# Reading an antibody interface on a DUF2442 domain-containing protein

The surface this antibody Fv covers on its target, a DUF2442 domain-containing protein, is made of loops, short strands and helical edges, with aspartates scattered among hydrophobic side chains. Every structure and binding outcome here is computed rather than measured.

Target sequence: MIPRIKSLSDRDDYKLEVLFDDGKKVLYDVMDDIKTLESFKDLVNIHGLWKQYSLDKSRTCVFWNDFIDLASDSIYEYGNPLA

Starting Fv: VH: QVQLQESGPGLVAPSQSLSITCTVSGFSLTDNKVNWVRQPPGKGLEWLGMIFPNGATSYNSALKSRLSISKDNSKSQVFLKMNSLHTDDTARYYCARTTESGFGYWGQGTTVTVSS VL: DIVLTQSPASLSASVGETVTITCRASGNVFPYVAWYQQKQGKSPQLLVYYANKLADGVPSRFSGSGSGTQYSLKINSLQPDDFGSYYCQHLMPGKTFGGGTKLEIK

The two are predicted to dock like this:
Amino acid sequence: MIPRIKSLSDRDDYKLEVLFDDGKKVLYDVMDDIKTLESFKDLVNIHGLWKQYSLDKSRTCVFWNDFIDLASDSIYEYGNPLA
Amino acid sequence: QVQLQESGPGLVAPSQSLSITCTVSGFSLTDNKVNWVRQPPGKGLEWLGMIFPNGATSYNSALKSRLSISKDNSKSQVFLKMNSLHTDDTARYYCARTTESGFGYWGQGTTVTVSS
Amino acid sequence: DIVLTQSPASLSASVGETVTITCRASGNVFPYVAWYQQKQGKSPQLLVYYANKLADGVPSRFSGSGSGTQYSLKINSLQPDDFGSYYCQHLMPGKTFGGGTKLEIK
Repeated sequence: MIPRIKSLSDRDDYKLEVLFDDGKKVLYDVMDDIKTLESFKDLVNIHGLWKQYSLDKSRTCVFWNDFIDLASDSIYEYGNPLA
Repeated sequence: QVQLQESGPGLVAPSQSLSITCTVSGFSLTDNKVNWVRQPPGKGLEWLGMIFPNGATSYNSALKSRLSISKDNSKSQVFLKMNSLHTDDTARYYCARTTESGFGYWGQGTTVTVSS
Repeated sequence: DIVLTQSPASLSASVGETVTITCRASGNVFPYVAWYQQKQGKSPQLLVYYANKLADGVPSRFSGSGSGTQYSLKINSLQPDDFGSYYCQHLMPGKTFGGGTKLEIK
């Protein structure tokens, strides 16, 4: 089962607040991906790119462009739970 | 060796549905994105949509009400369905794999003619 | 959606000449621009990605450049194998292609 994102919002510190359909809420730190993935460095280095994400129709993928995307199950598994 | 191959119906009547299969080898659909692109005779390229490793999809906004992309990871197949065909949908249909460099691997394409 | 306007639509040139094809975007897509070559009856082949990086196996006489909304593909010292059609594409969401440029032998 791939968890579906009910809502999401970006923060200026490269974190995403993500609420899932099952009620789980996480704070996902994209900086971890930026440090390790060359394509993700563009989120910091290209002005305005960080805020220009889309959510796919099934609400299971957050993507900025063809090279930068996050699967909802990765966010669900590796995000820090919010009380 | 990376390969993609499209298989489609050839001739389809207007108002019917189009189904095309992209069979891939040399890479896994669980790790790779696949795109659909079409080219009407004598005209340019038009992106149709894509499927992500986890099964999420993204579509050309002008066509998204008529398009559905799905896949079967175990069969290494990606499927394109287009409803409510018009003669303007006559084109060569390609699947292509996204790499870090763009659309680096393309199938040979399959021609679909929409005609009465 | 971001529209790519490619020019010229067609171009005649001789072997050995240098040509430039341009692609103008209706919004900023930098650096997510690719260029493709398509020979008659064949599938497109990637030439340039990330605005200015050559794909593997592409001769150094091809080069891409640009930023913001303006992009170019330059082909130095045309070879007989270079004649065909060329397309730009942005790889932001929407992934639209330019209208194409047909490069013909003079």

Numbering is sequential along each chain. H: and L: mark the binder's heavy and light chains, and unprefixed residues belong to the target. Each variant is compared with the baseline, the best design so far.

## H:p.Phe52Val

H:Phe52, in CDR-H2, rests against Cys61, Phe63 and Asp69. Here is the prediction for valine: binding is down. Only the Phe63 contact survives, so valine is probably too short to span this patch.

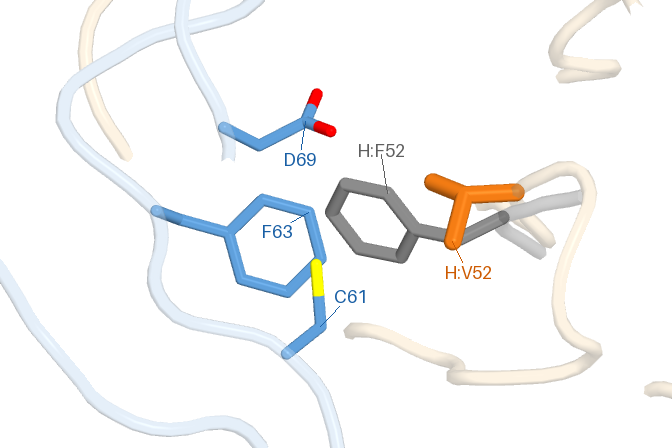
H:p.Phe52Val beside Cys61, Phe63 and Asp69, with the old side chain gray, the new one orange and target residues blue. Here and below, any dashes link polar atoms that lie close in one sampled model; the description keeps to bonds found in a majority of the models.

## H:p.Thr98Tyr and L:p.Tyr50Pro

H:Thr98, in CDR-H3, hydrogen-bonds to Asp66, as L:Tyr50, in CDR-L2, does to Asp42. If both swaps were made, binding would probably be severely compromised. No reliable bound arrangement emerges. The tyrosine may crowd the interface, or the proline may distort its loop.

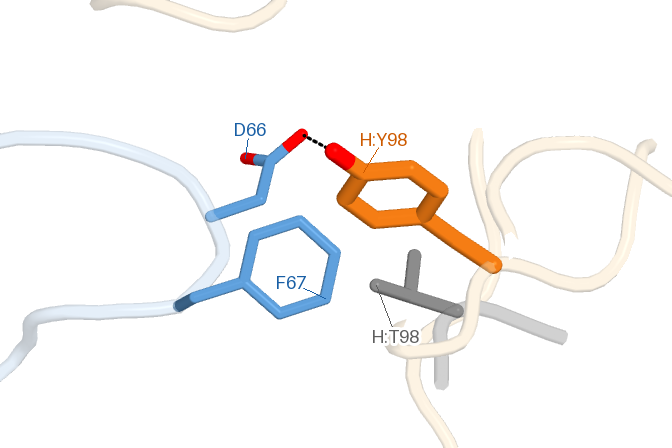
H:p.Thr98Tyr with Asp66 and Phe67.

## H:p.Phe103Ile and L:p.Lys95Thr

H:Phe103, in CDR-H3, grazes Asp66, while L:Lys95, in CDR-L3, forms a salt bridge with it. This pair is predicted to disfavor binding. Neither replacement keeps a steady hold on the target. Losing the charge partner for Asp66 is a plausible cause, though neither swap is tested alone.

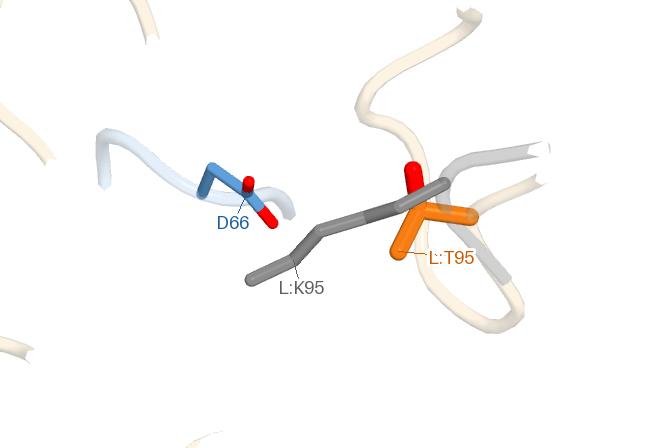
L:p.Lys95Thr with Asp66.

## H:p.Glu100Tyr and L:p.Pro31Arg

H:Glu100, in CDR-H3, brushes Phe67, and L:Pro31, in CDR-L1, lies against Ile46. The variant is predicted to bind less strongly than the baseline. H:Tyr100 stays marginal, L:Arg31 finds no stable partner, and L:Tyr32 loses Ile46, although L:Phe30 settles against that loop. A charged side chain may be a poor neighbor for Ile46.

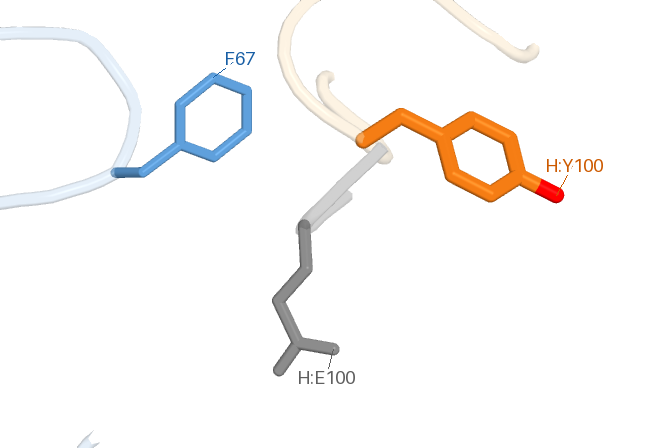
H:p.Glu100Tyr with Phe67.

## H:p.Phe52Ala and H:p.Ser101Met

H:Phe52 covers Cys61, Phe63 and Asp69, while H:Ser101, in CDR-H3, only skims Phe67. The computed call: binding is sharply down. Methionine reaches Phe67, but alanine loses its patch entirely. Hydrogen bonds from L:Tyr32 to Asn65 and from L:Leu91 to Asp66 also disappear. As with valine, removing the ring probably costs important packing.

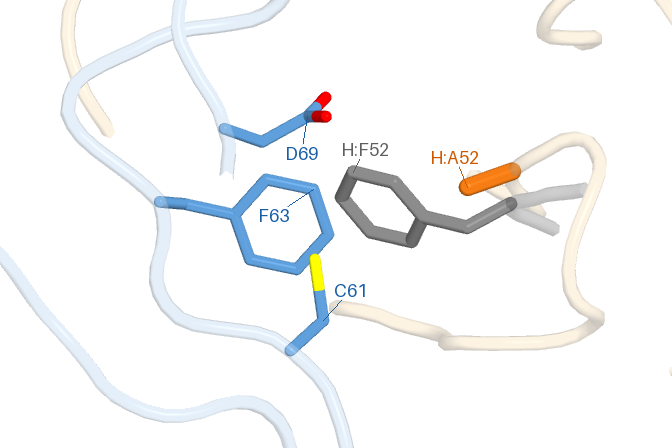
H:p.Phe52Ala with Cys61, Phe63 and Asp69.

## H:p.Gly102Tyr and L:p.Tyr32Phe

H:Gly102, in CDR-H3, sits at the edge of Phe67. L:Tyr32, in CDR-L1, hydrogen-bonds to Asp42 and Asn65 and nestles among Ile46, Leu49 and Phe67. With both swaps, binding would probably be badly impaired. The prediction yields no dependable pose, so the missing hydroxyl cannot be separated from the bulk added at the glycine.

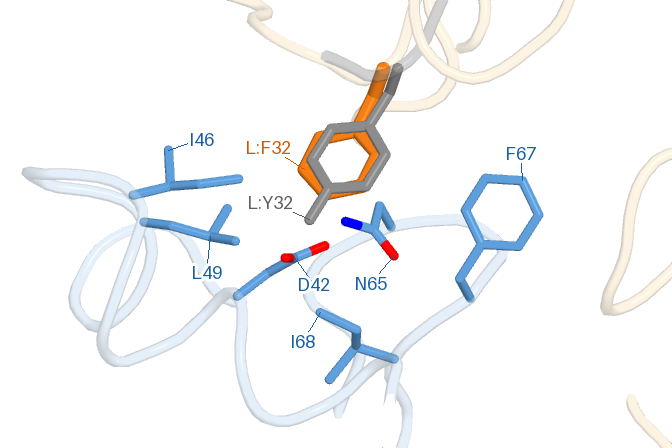
L:p.Tyr32Phe among Asp42, Ile46, Leu49, Asn65 and Phe67.

## H:p.Thr99Gly and L:p.Tyr32Phe

The same swap at L:Tyr32, the partner of Asp42 and Asn65, now accompanies a change at H:Thr99, a CDR-H3 residue that grazes Phe67. The combination strongly disfavors predicted binding. L:Phe32 keeps the hydrophobic contacts but cannot make the hydrogen bonds, and H:Gly99 stays peripheral. The shared swap points toward the hydroxyl, although glycine may also loosen CDR-H3.

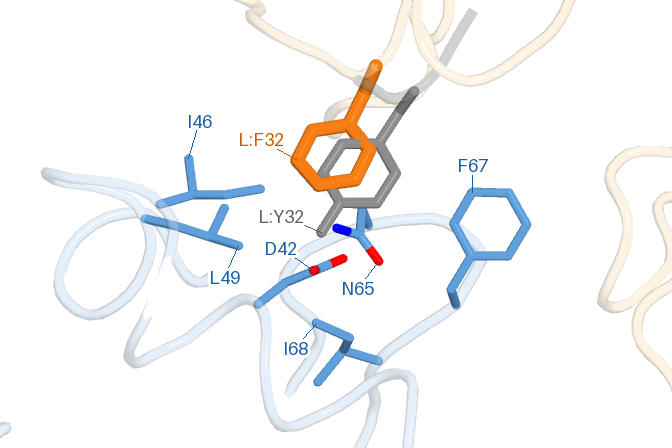
L:p.Tyr32Phe with Asp42, Asn65, Phe67 and their neighbors.

## L:p.Phe30Tyr and L:p.Pro31Ile

In CDR-L1, L:Phe30 just reaches Ile46, while L:Pro31 leans on it. This variant is expected to bind more strongly than the baseline, and both swaps carry forward. L:Tyr30 spreads across Ile46, Gly48, Leu49 and Gln52, and L:Ile31 keeps Ile46. L:Tyr50 trades Asp42 for Phe67. Fuller coverage of this hydrophobic loop plausibly explains the gain, which belongs to the pair.

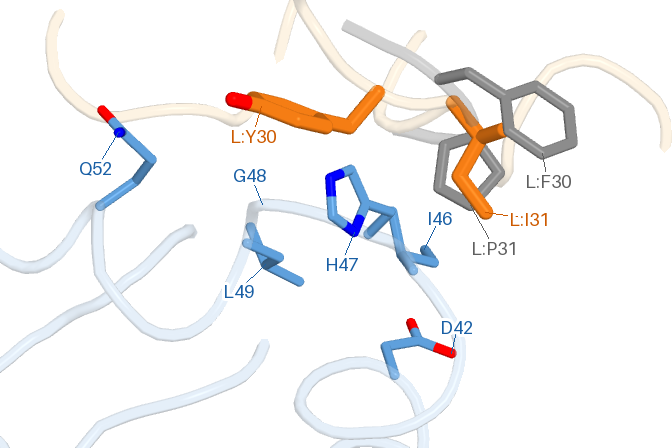
L:p.Phe30Tyr and L:p.Pro31Ile with Ile46, Gly48, Leu49 and Gln52.

## L:p.Tyr30His

L:Tyr30 now covers Ile46, Gly48, Leu49 and Gln52. The prediction for histidine: binding is down. It hydrogen-bonds to Gln52 and keeps Ile46, but gives up Gly48 and Leu49. The smaller, more polar ring apparently loses more in packing than the bond returns.

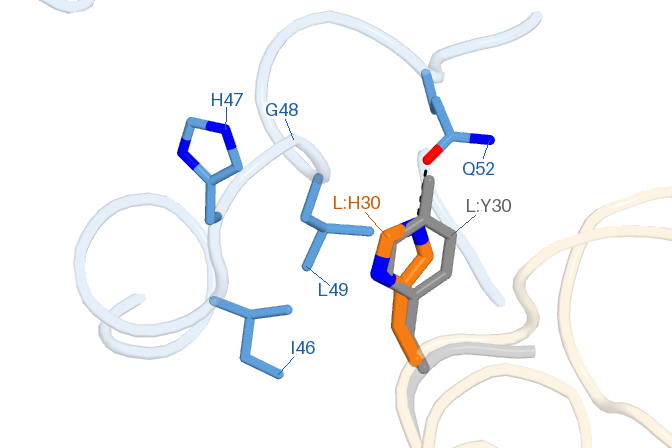
L:p.Tyr30His with Ile46, Gly48, Leu49 and Gln52.

## H:p.Phe103Tyr and L:p.Pro93Asn

H:Phe103 brushes Asp66, and L:Pro93, in CDR-L3, sits against Phe63 and Trp64. If both swaps were made, binding would probably be improved, so both join the baseline. L:Asn93 keeps Phe63 and hydrogen-bonds to Ser54, while H:Tyr103 remains marginal and H:Thr98 loses its bond to Asp66. The Ser54 bond may help, but the swaps are not separated.

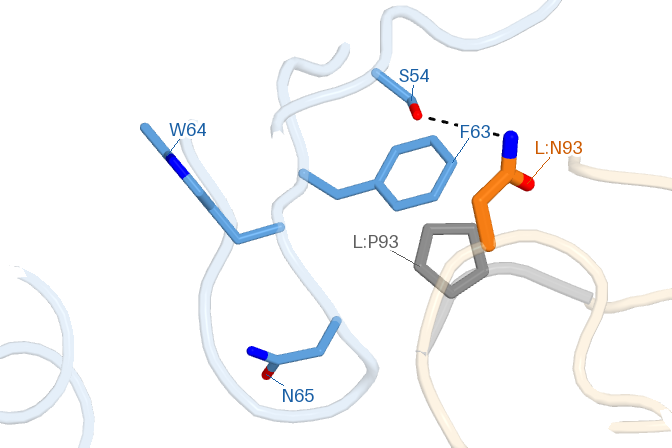
L:p.Pro93Asn with Ser54, Phe63 and Trp64.

## H:p.Ser58Ile

H:Ser58, in CDR-H2, hardly reaches Phe63. Isoleucine here is predicted to favor binding, and it enters the baseline. It presses against Phe63 and Asp56, and neighboring H:Thr57 gains a backbone-to-backbone hydrogen bond with Lys57. The larger, branched side chain probably fills space that serine leaves open and steadies the loop.

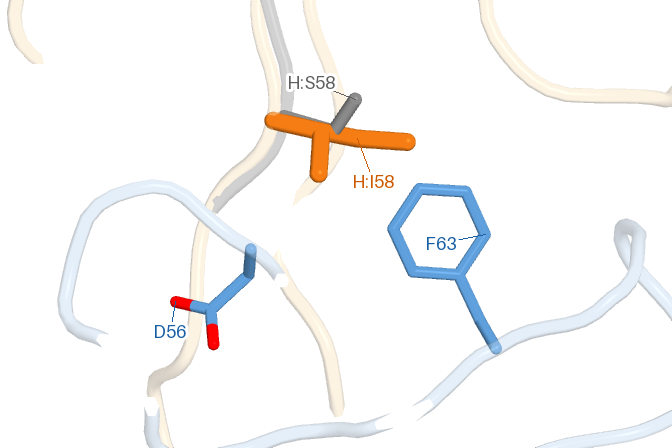
H:p.Ser58Ile with Asp56 and Phe63.

## L:p.Asn93Tyr

L:Asn93 hydrogen-bonds to Ser54 and touches Phe63. The tyrosine variant is modelled as binding less strongly than the baseline. It keeps Phe63 but loses Ser54, and H:Thr57 and H:Tyr59 release Lys57, although H:Tyr103 gains a hydrogen bond to Asp66. A compact polar group seems to fit here better than a bulky ring.

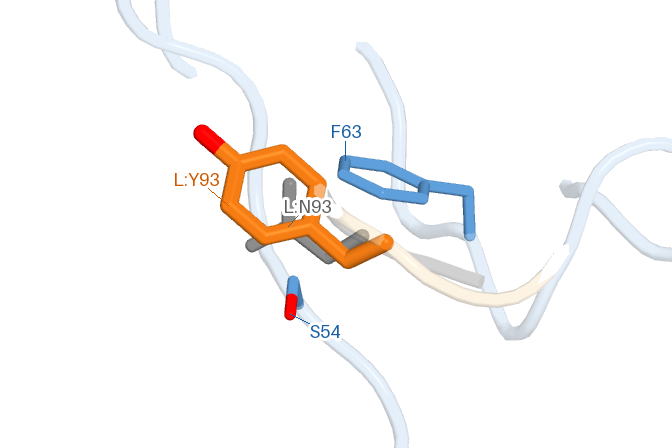
L:p.Asn93Tyr with Ser54 and Phe63.

## H:p.Thr99Ser and L:p.Tyr30Phe

H:Thr99 skims Phe67, and L:Tyr30 lies over Ile46, Gly48, Leu49 and Gln52. The computed call: binding is about flat, and the baseline stays. Both replacements keep the same contacts. This suggests that the ring at L:30 matters more than its hydroxyl, and that L:Ile31 may help position it, since the starting phenylalanine reaches much less.

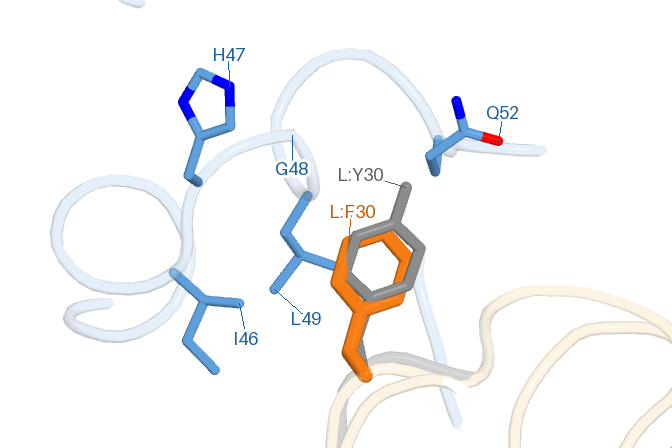
L:p.Tyr30Phe with Ile46, Gly48, Leu49 and Gln52.

## L:p.Tyr32Arg

In this baseline, L:Tyr32 hydrogen-bonds to Asp42 and contacts Ile46, Leu49, Asn65 and Phe67. With arginine, binding would probably be greatly compromised. A salt bridge to Asp42 forms, but Ile46 and Leu49 are lost and the binder shifts on the target. Together with the phenylalanine variants, this suggests the site needs both ring and hydroxyl.

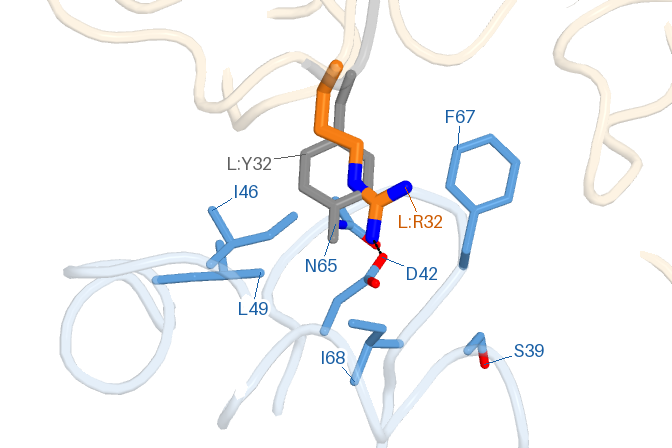
L:p.Tyr32Arg with Asp42, Ile46, Leu49, Asn65 and Phe67.

## L:p.Tyr30Arg

L:Tyr30 rests on Ile46, Gly48, Leu49 and Gln52. Arginine here strongly disfavors predicted binding. Yet it retains Ile46, Gly48 and Leu49, and hydrogen-bonds to Gln52 and the His47 backbone. The contacts do not explain the drop. Placing a flexible, charged side chain against a largely hydrophobic loop may be costly.

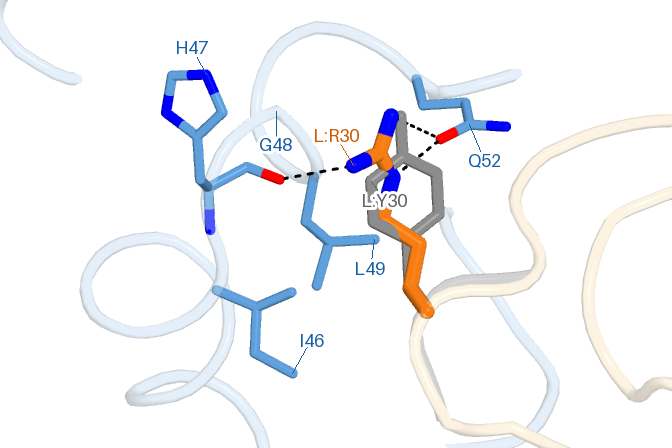
L:p.Tyr30Arg with Ile46, His47, Gly48, Leu49 and Gln52.

## H:p.Phe52Leu and L:p.Ile31Lys

H:Phe52 spans Cys61, Phe63 and Asp69, and L:Ile31 touches Ile46. The variant is predicted to bind far less strongly than the baseline. Leucine loses Phe63, lysine makes no lasting contact, and the H:Thr57 bond to Lys57 disappears. Either swap could be responsible: leucine lacks the broad ring, and lysine, like arginine earlier, brings charge beside Ile46.

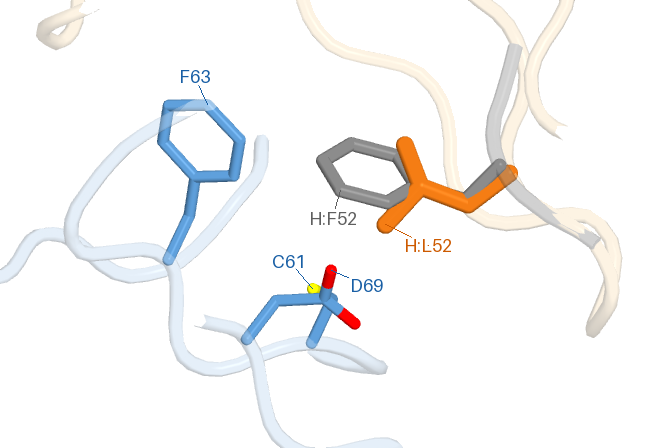
H:p.Phe52Leu with Cys61, Phe63 and Asp69.

## The resulting design

The best design carries H:p.Ser58Ile, H:p.Phe103Tyr, L:p.Phe30Tyr, L:p.Pro31Ile and L:p.Pro93Asn. It is predicted to bind far better than the starting Fv, with a confidently modelled interface.

Final Fv: VH: QVQLQESGPGLVAPSQSLSITCTVSGFSLTDNKVNWVRQPPGKGLEWLGMIFPNGATIYNSALKSRLSISKDNSKSQVFLKMNSLHTDDTARYYCARTTESGYGYWGQGTTVTVSS VL: DIVLTQSPASLSASVGETVTITCRASGNVYIYVAWYQQKQGKSPQLLVYYANKLADGVPSRFSGSGSGTQYSLKINSLQPDDFGSYYCQHLMNGKTFGGGTKLEIK

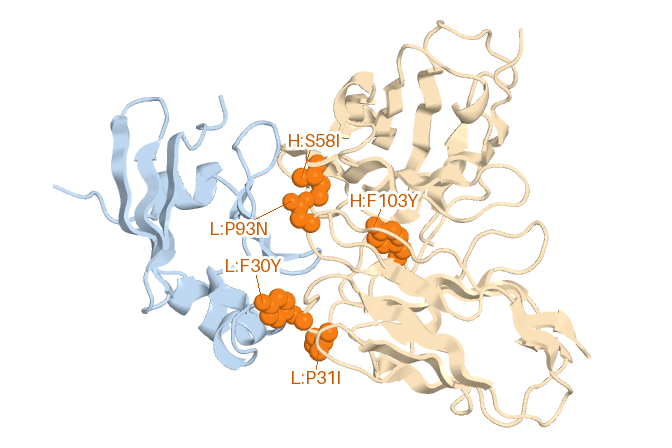
The whole final complex, with the target pale blue, the binder pale orange and side chains that differ from the start as orange spheres.

## What this target wants from a binder

The predictions favor covering two hydrophobic patches. Around Ile46 and Leu49, they favor tyrosine or phenylalanine at L:30, a nonpolar residue such as isoleucine at L:31, and tyrosine at L:32, whose hydroxyl reaches Asp42. Around Phe63, they favor phenylalanine at H:52, isoleucine at H:58, and a compact polar asparagine at L:93 facing Ser54.

The best model also keeps salt bridges from L:Lys95 to Asp66 and from H:Lys33 to Asp69, and a backbone bond from L:Leu91 to Asp66. Of these residues, only L:Lys95 is varied, and never alone.

The predictions argue against positive charges at L:30 to L:32, smaller aliphatic residues at H:52, and a bulky ring at L:93. On this surface, a new hydrogen bond or salt bridge does not appear to repay the loss of a well-seated aromatic ring.